Researcher: The target is a BrnT family toxin, with the sequence MRFTWNDKKRQTNLRDHRVDFADAVGVFFDDCALTTEDVDAEGEQRLVTMGRDFLDRVLIVVYTERGGDEIRLISARKASPGERKAYAGGANP

The starting nanobody is QVQLVESGGGLVQPGGSLRLSCAASGFTFDEYYMNWVRQPPGKGLEWVSGIHPTVDATVYADSVEGRFTIIRDNDKKMVYLQMTSLKTEDTAVYYCAKDKEGGSFIYLGGLDHEGQGTQVTVSS

Co-folded model of the target and the binder:
């Protein structure tokens, strides 16, 4: 599975959210992750995955899929308390 | 005690291919992200690619996506960088780098050790 990102966005995401994209890719290896489609992404489809990263934190990761098995990360942040509760229960948001 | 030894560099024409190798010793290899970074002439370090120690997760800078492939062999404690469609902009000294913390942050400024590097020169 191949991952890419804008390097400037990686740096600002780490500064602003304290989440490095390199750790955030771990959500795509979480068997319990929950994925939804962003219905507001009109120019390019965006996906949102809630899952555990490589550091065992529950994150919200926004991304796009590109040809083959490439995943492009757009943003990543820690889940809110309400989002963590939804993750733990496996309930639909 | 940590040692990283890069090899496989050389002079190639634009459009050419090279495979870089990194031999690692002195640490528990399968607990760390391994990375390739490069230093173009007169510039600072630029991160190129990284690979997770155990799961199938590879990451690439935009400038090399689709042209470079990072591979690891935990049994041989080796990391490779397969480079294709080389451009003059790829001219640099390439370094293999261990992540500062096992499985935590892959951060350019947190790389633990670099070897002497291997020179890649792409020139027509």
């Amino acid at each position: 599975m191949r991952f890419t990102w804008n390097d400037k966005k990686r740096q600002t995401n780490l500064r602003d959210h304290r989440v490095d994209f390199a750790d955030a890719v771990g959500v795509f290896f979480d068997d319990c992750a929950l994925t939804t489609e962003d219905v507001d992404a009109e120019g390019e489809q965006r996906l949102v995955t809630m899952g555990r990263d490589f550091l065992d934190r529950v994150l919200i990761v926004v991304y796009t899929e590109r040809g083959g098995d490439e995943i492009r990360l757009i943003s990543a942040r820690k889940a809110s308390p309400g989002e963590r509760k939804a993750y733990a229960g496996g309930a639909n948001p | 005690q940590v040692q990283l030894v890069e090899s496989g560099g050389g002079l190639v024409q634009p459009g050419g291919s090279l495979r870089l190798s990194c031999a690692a010793s002195g640490f528990t290899f399968d607990e760390y992200y391994m990375n390739w970074v490069r230093q173009p002439p007169g510039k600072g370090l630029e991160w190129v690619s990284g690979i997770h120690p155990t799961v199938d997760a590879t990451v690439y800078a935009d400038s090399v996506e689709g042209r470079f492939t990072i591979i690891r062999d935990n049994d041989k404690k080796m990391v490779y960088l397969q480079m294709t469609s080389l451009k003059t902009e790829d001219t640099a000294v390439y370094y293999c780098a261990k992540d500062k913390e096992g499985g935590s942050f892959i951060y350019l400024g947190g790389l633990d050790h670099e070897g002497q590097g291997t020179q890649v020169t792409v020139s027509s």

Modeller: All structures and binding changes here are a model's predictions, not observations.

Researcher: The first design makes three binder edits: Tyr32→Arg, Thr58→Glu and Ser104→Phe. What happens?

Modeller: Tyr32 has no stable contact, Thr58 hydrogen-bonds to the backbone of target Met1 and Phe3, and Ser104 grazes target Asp23 and Leu55. The combination is predicted to be neutral, so the starting nanobody remains the parent, the design that receives the next edits. Phe104 gains contact with target Ala22 and Phe54 and a backbone bond to Asp23. Glu58 keeps the backbone pairing but drops an additional bond to target Met1, and binder Ala57 leaves target Phe3. Gains and losses may cancel.

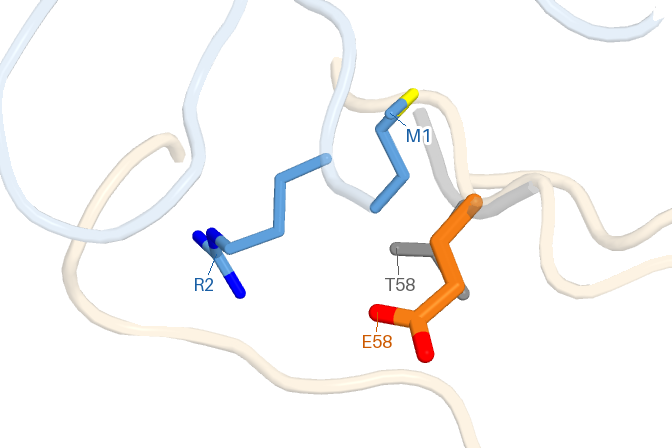
Thr58→Glu beside target Met1 and Arg2, with the old side chain gray, the new one orange and target residues blue. In every panel, a dashed line is a polar contact in that particular model; a bond that most other predictions lack is treated as absent in the text.

Researcher: What about Tyr107→Phe, where the tyrosine brushes target Arg10 and Asp20?

Modeller: Predicted affinity is about the same, and the parent stays. Phe107 has no lasting contact, which suggests the hydroxyl contributes little here.

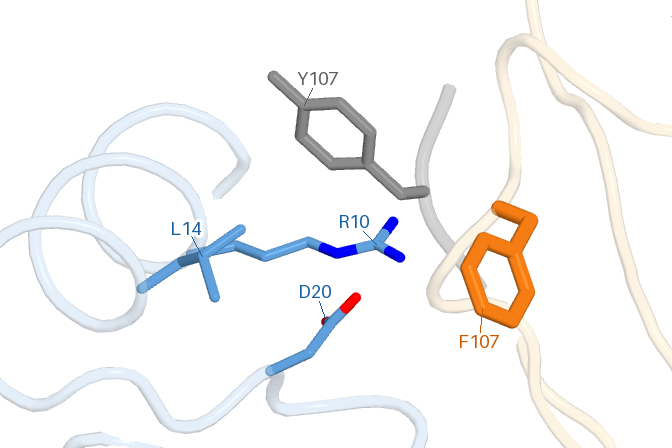
Tyr107→Phe near target Arg10, Leu14 and Asp20.

Researcher: Binder Lys100 has no regular partner on the target. What does Lys100→Asn do?

Modeller: It is predicted to be deleterious and is dropped. The model cannot place this binder reliably, and the contacts do not explain why.

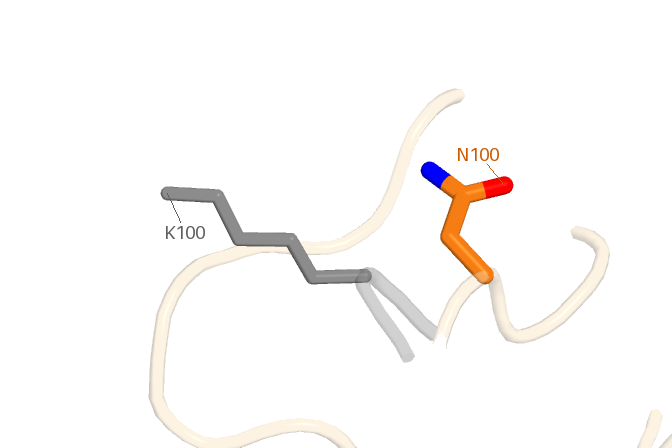
Lys100→Asn, with no target residue near enough to draw.

Researcher: And Tyr33→Trp? The tyrosine hydrogen-bonds to the backbone of target Ala22.

Modeller: Predicted affinity rises, and this becomes the parent. Trp33 rests against target Ala22 and Phe54, so a broad ring probably suits this nonpolar patch better than a hydroxyl. Elsewhere, binder Glu101 gains contact with target Leu55, and binder Tyr107 with target Gln11.

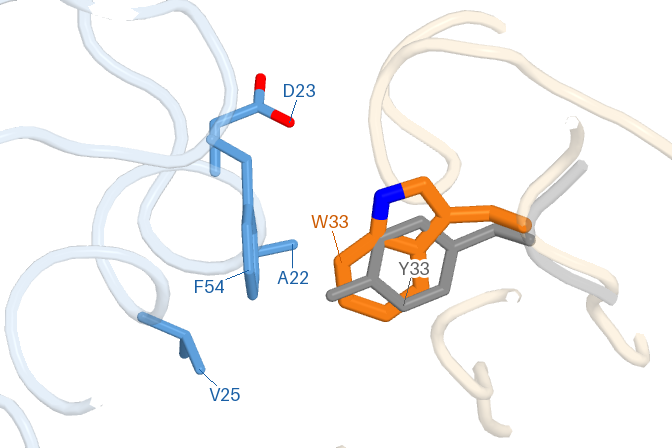
Tyr33→Trp among target Ala22, Asp23, Val25 and Phe54.

Researcher: How does Ala57→Trp fare, with the alanine lying against target Phe3 and Phe29?

Modeller: The design is far less likely to bind, by the model, so Ala57 stays. No dependable complex emerges, plausibly because a space that fits a methyl group cannot take an indole.

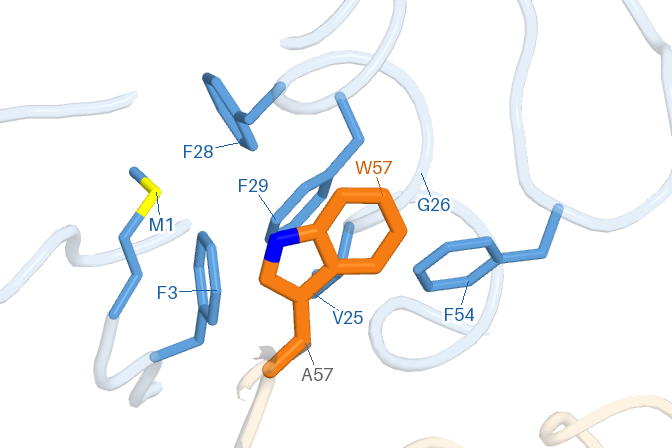
Ala57→Trp laid onto the parent's pose, near target Phe3, Val25, Phe28 and Phe29.

Researcher: What comes of Asp56→Tyr together with Val59→Ile?

Modeller: Asp56 hydrogen-bonds to the backbone of target Met1, and Val59 touches target Phe3 and Trp5. The modelled interface deteriorates, and neither edit is kept. Ile59 adds target Ala22, but Tyr56 has no stable contact. Losing the bonds at the target's strand end may outweigh the extra packing.

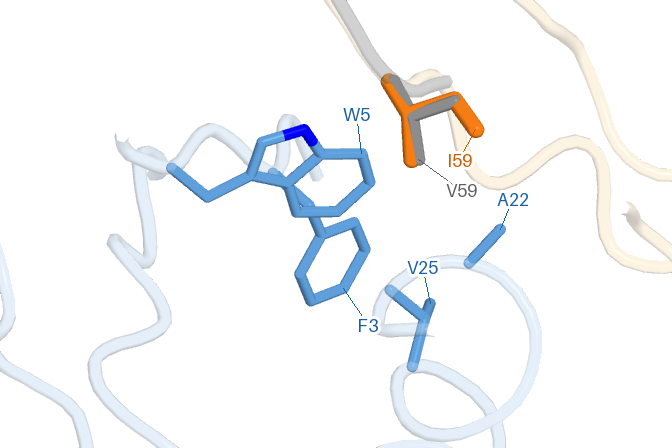
Val59→Ile beside target Phe3, Trp5, Ala22 and Val25.

Researcher: Binder His52 sits against target Phe54. What about His52→Met?

Modeller: Predicted affinity falls sharply, so the histidine stays. The model finds no convincing placement. A flexible chain may be a poor substitute for a compact, polar ring here.

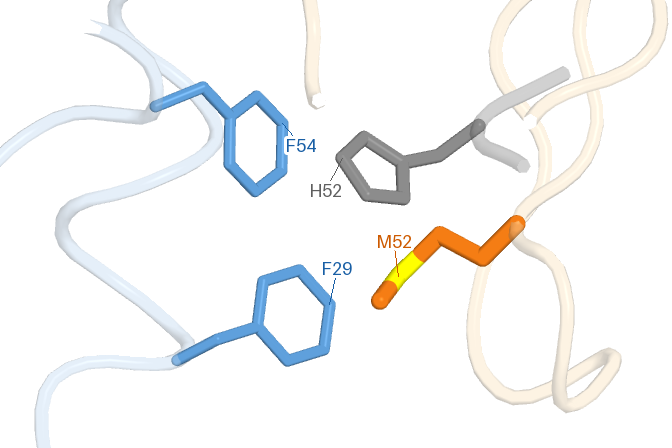
His52→Met near target Phe29 and Phe54.

Researcher: Suppose the edits are Thr58→Trp and Tyr107→Ser.

Modeller: Thr58 pairs with the backbone of target Met1 and Phe3, while Tyr107 lies against target Arg10 and Gln11. The pair is expected to reduce affinity and is discarded. Trp58 keeps the pairing and leans on target Met1 and Arg2, but Ser107 only skims the tyrosine's partners. Binder Asp56 also loses a bond to target Met1, and binder Glu101 leaves target Leu55. These scattered losses may explain the drop.

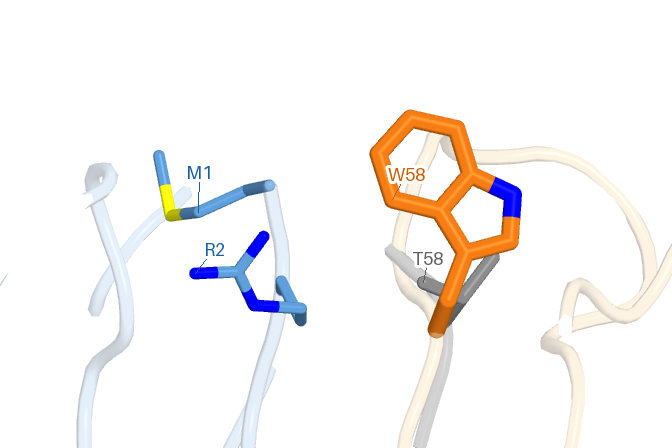
Thr58→Trp beside target Met1 and Arg2.

Researcher: And Thr58→Glu with Tyr107→Leu, starting from those same contacts?

Modeller: The modelled interface improves, making this the parent. Glu58 keeps the backbone pairing without threonine's additional bond, Leu107 touches target Arg10, and binder Ala57 loses target Phe3. Glutamate might suit the positive charge of nearby target Arg2, but no salt bridge appears. It also features in the earlier neutral design, and neither edit can take sole credit.

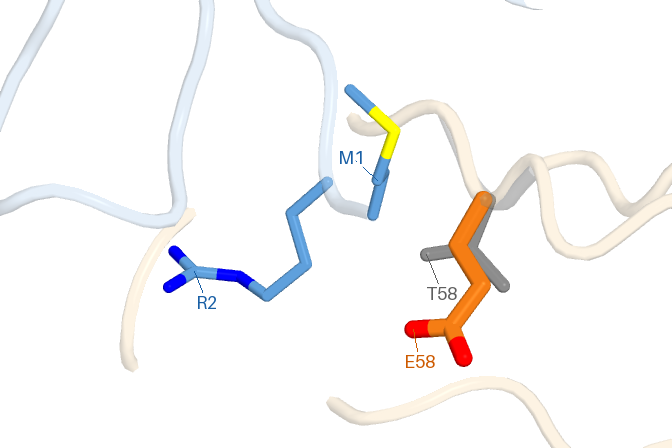
Thr58→Glu next to target Met1 and Arg2.

Researcher: What happens with Glu58→Val, Val59→Trp and Gly102→Tyr?

Modeller: Glu58 pairs with the target strand, Val59 meets target Phe3 and Trp5, and Gly102 makes a backbone hydrogen bond to target Arg10. The set is predicted to be strongly deleterious, and the parent stands. No reliable complex forms in the model. Crowding by Trp59 is plausible, though the edits are not separated.

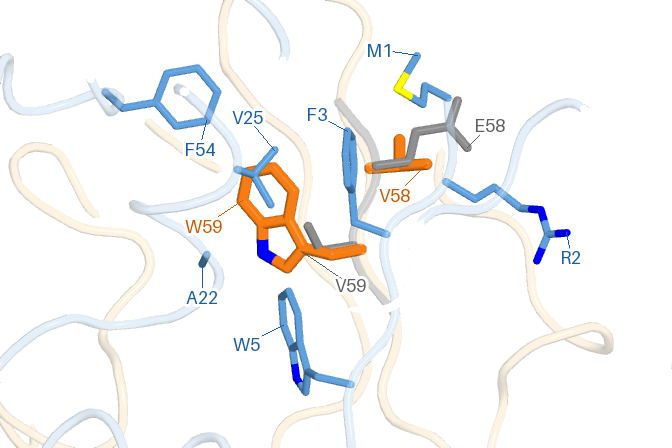
Val59→Trp and Glu58→Val near target Met1, Arg2, Phe3 and Trp5.

Researcher: How about Trp33→Phe, His52→Met and Ser104→Ile?

Modeller: Trp33 covers target Ala22 and Phe54, His52 shares Phe54, and Ser104 hydrogen-bonds to target Asp20. By the model, binding is much less likely, and nothing carries forward. The binder's placement is uncertain. Met52 may be enough to cause this, given its earlier effect alone.

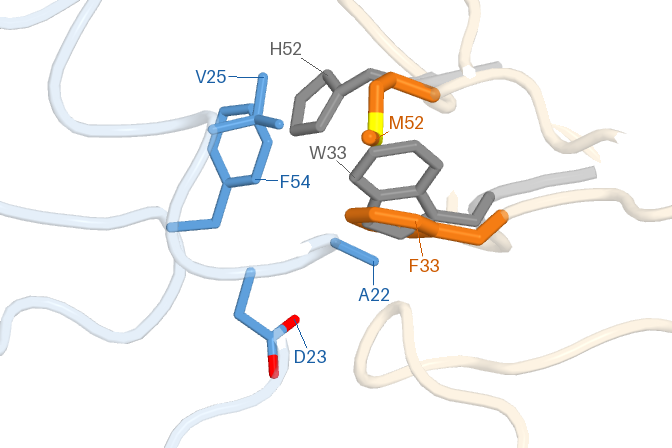
Trp33→Phe and His52→Met by target Ala22, Asp23, Val25 and Phe54.

Researcher: What if His52→Phe puts a different ring against target Phe54?

Modeller: That is expected to reduce affinity greatly, so His52 remains. With no trustworthy complex, I can only infer that aromaticity is not enough, and that histidine's smaller size or its nitrogens matter.

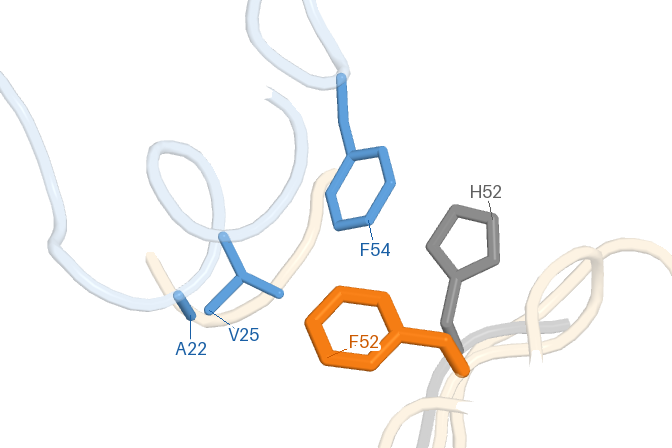
His52→Phe near target Ala22, Val25 and Phe54.

Researcher: What do Trp33→Tyr and Phe105→Leu do together?

Modeller: Trp33 contacts target Ala22 and Phe54, whereas Phe105 has no consistent partner. Predicted affinity falls steeply, and the parent is retained. Tyr33 reaches only target Phe54, and Leu105 gains nothing. Reduced coverage of the patch is a possible cause.

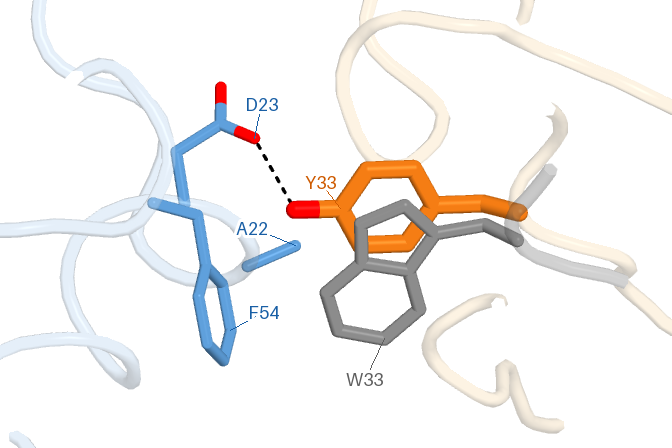
Trp33→Tyr beside target Ala22, Asp23 and Phe54.

Researcher: And Gly102→Trp, where the glycine's backbone bonds to target Arg10?

Modeller: The modelled interface deteriorates, so glycine stays. That bond disappears, and Trp102 merely grazes target Asp23. Binder Trp33 loses target Ala22, although binder Ala57 regains target Phe3. The bulky residue probably reshapes the loop.

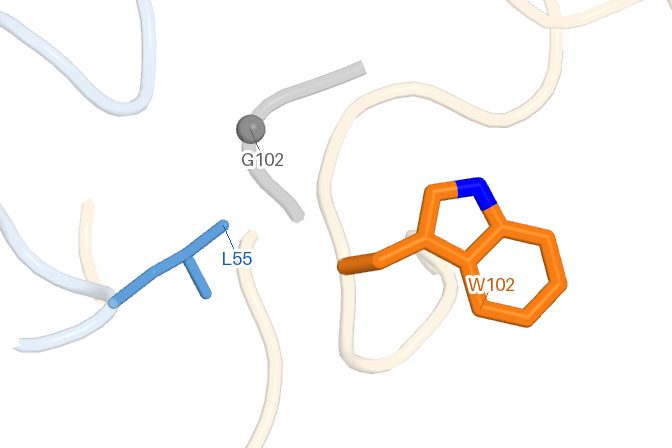
Gly102→Trp near target Leu55, with the old binder laid onto the new pose.

Researcher: What about Ala57→Val with Glu101→Lys? Ala57 touches target Phe29, and Glu101 touches target Leu55.

Modeller: This design is far less likely to bind, by the model, and is set aside. It has no well-defined placement. Valine may crowd position 57, as suspected for tryptophan, but the charge reversal could also be responsible.

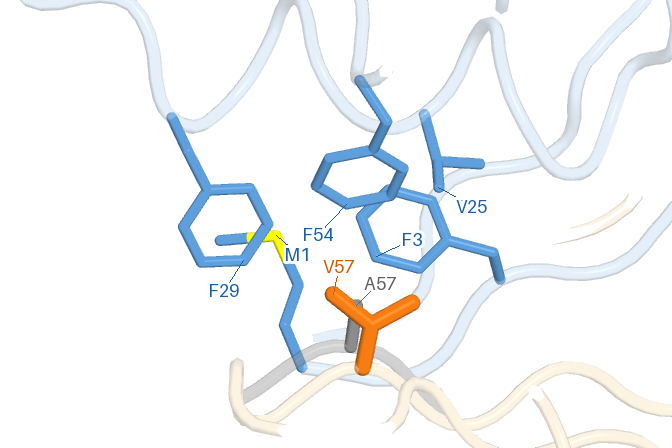
Ala57→Val among target Met1, Phe3, Val25, Phe29 and Phe54.

Researcher: What does Trp33→Tyr do alone, at the contact with target Ala22 and Phe54?

Modeller: It is predicted to be highly deleterious, and Trp33 is kept. Tyrosine again holds only target Phe54. The loss needs no edit at position 105, which supports a preference for the larger ring.

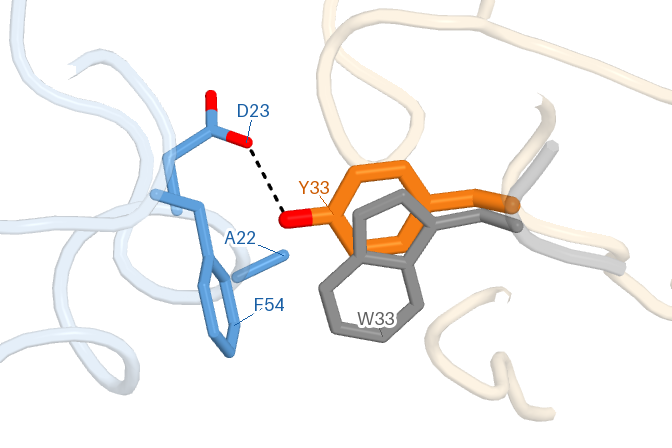
Trp33→Tyr with target Ala22, Asp23 and Phe54.

Researcher: How do Val59→Leu, Ile106→Leu and Leu107→Trp fare?

Modeller: Val59 meets target Phe3 and Trp5, Ile106 has no stable contact in this parent, and Leu107 touches target Arg10. The combination is predicted to be beneficial and becomes the parent. Leu59 keeps valine's partners and adds target Ala22 and Val25. Leu106 stays unengaged, Trp107 brushes target Leu14 and Asp20, and binder Trp33 loses target Ala22. Fuller packing of the hydrophobic pocket at 59 seems the likeliest reason, though that edit is not isolated.

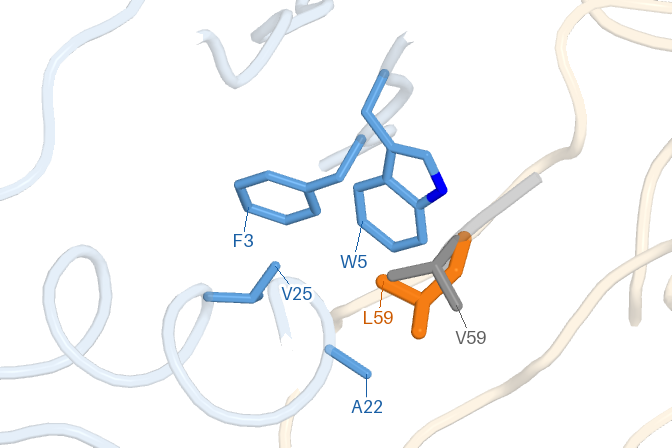
Val59→Leu among target Phe3, Trp5, Ala22 and Val25.

Researcher: And Val55→Leu with Leu59→Val? Binder Val55 lies on target Phe29 and Phe54, and Leu59 occupies that pocket.

Modeller: Predicted affinity falls a long way, and neither edit is adopted. The binder's new Leu55 keeps the same partners, while Val59 gives up target Ala22 and Val25. That fits a need for reach at 59, although extra bulk at 55 may hurt too.

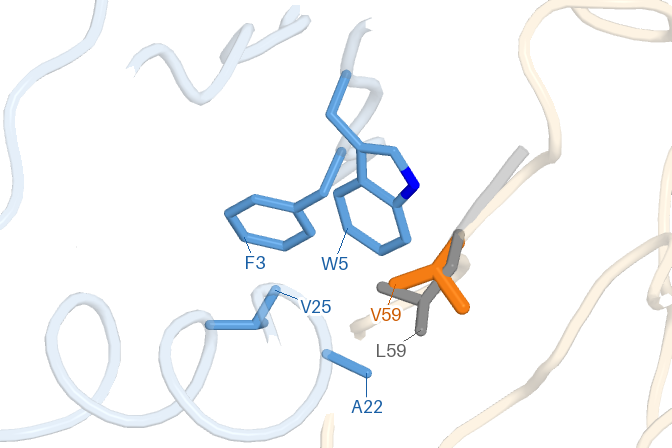
Leu59→Val among target Phe3, Trp5, Ala22 and Val25.

Researcher: What happens with Trp33→Met, His52→Tyr and Leu59→Tyr?

Modeller: Trp33 and His52 both touch target Phe54, and Leu59 contacts target Phe3, Trp5, Ala22 and Val25. These edits are expected to reduce affinity severely, so the parent stays. The model cannot settle on a complex. Both nonpolar sites may be disrupted, but no single edit can be blamed.

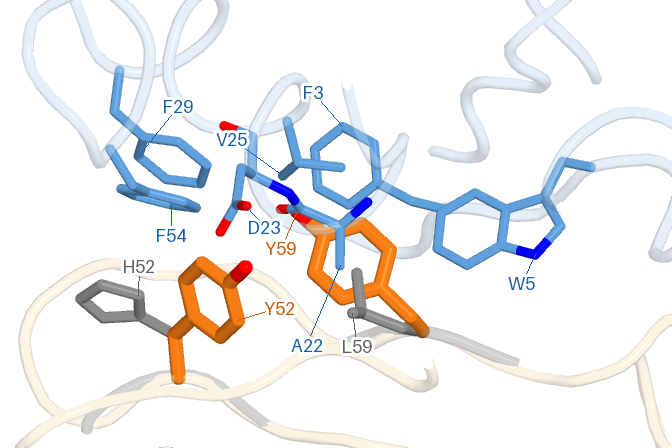
Leu59→Tyr and His52→Tyr laid onto the parent's pose, near target Phe3, Trp5, Val25 and Phe54.

Researcher: Which design is best overall?

Modeller: The one carrying Tyr33→Trp, Thr58→Glu, Val59→Leu, Ile106→Leu and Tyr107→Trp relative to the start. Its predicted affinity is far higher than the starting nanobody's, with moderate confidence in the modelled interface. Its sequence is QVQLVESGGGLVQPGGSLRLSCAASGFTFDEYWMNWVRQPPGKGLEWVSGIHPTVDAELYADSVEGRFTIIRDNDKKMVYLQMTSLKTEDTAVYYCAKDKEGGSFLWLGGLDHEGQGTQVTVSS

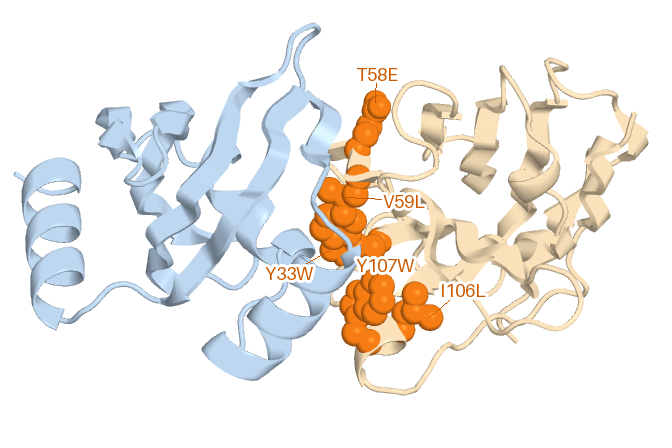
The whole final complex, with the target pale blue, the binder pale orange and side chains that differ from the start as orange spheres.

Researcher: So what does this target want from a binder?

Modeller: The predictions favor backbone pairing of binder Asp56, Glu58 and Tyr60 with target Met1 and Phe3. That pairing survives with threonine, glutamate or tryptophan at 58, so it does not by itself decide the side chain. Binder Asp62 and Glu65 form salt bridges with target Arg72 and Arg2 respectively, and binder Trp47 meets target Trp5, though no edit tests these three. Binder Ser104 adds a hydrogen bond to target Asp20.

On the nonpolar surface, they favor carefully sized binder side chains. Broad Trp33 and compact His52 suit target Phe54, while Val55 and small Ala57 sit against target Phe29. Leucine appears to suit position 59, reaching target Phe3, Trp5, Ala22 and Val25, although the evidence at 55 and 59 comes only from combined edits.

They disfavor shrinking binder Trp33, replacing His52, adding bulk at 57 or 102, and probably placing aromatic rings at 59. They also favor keeping binder Lys100, despite its lack of a stable target contact.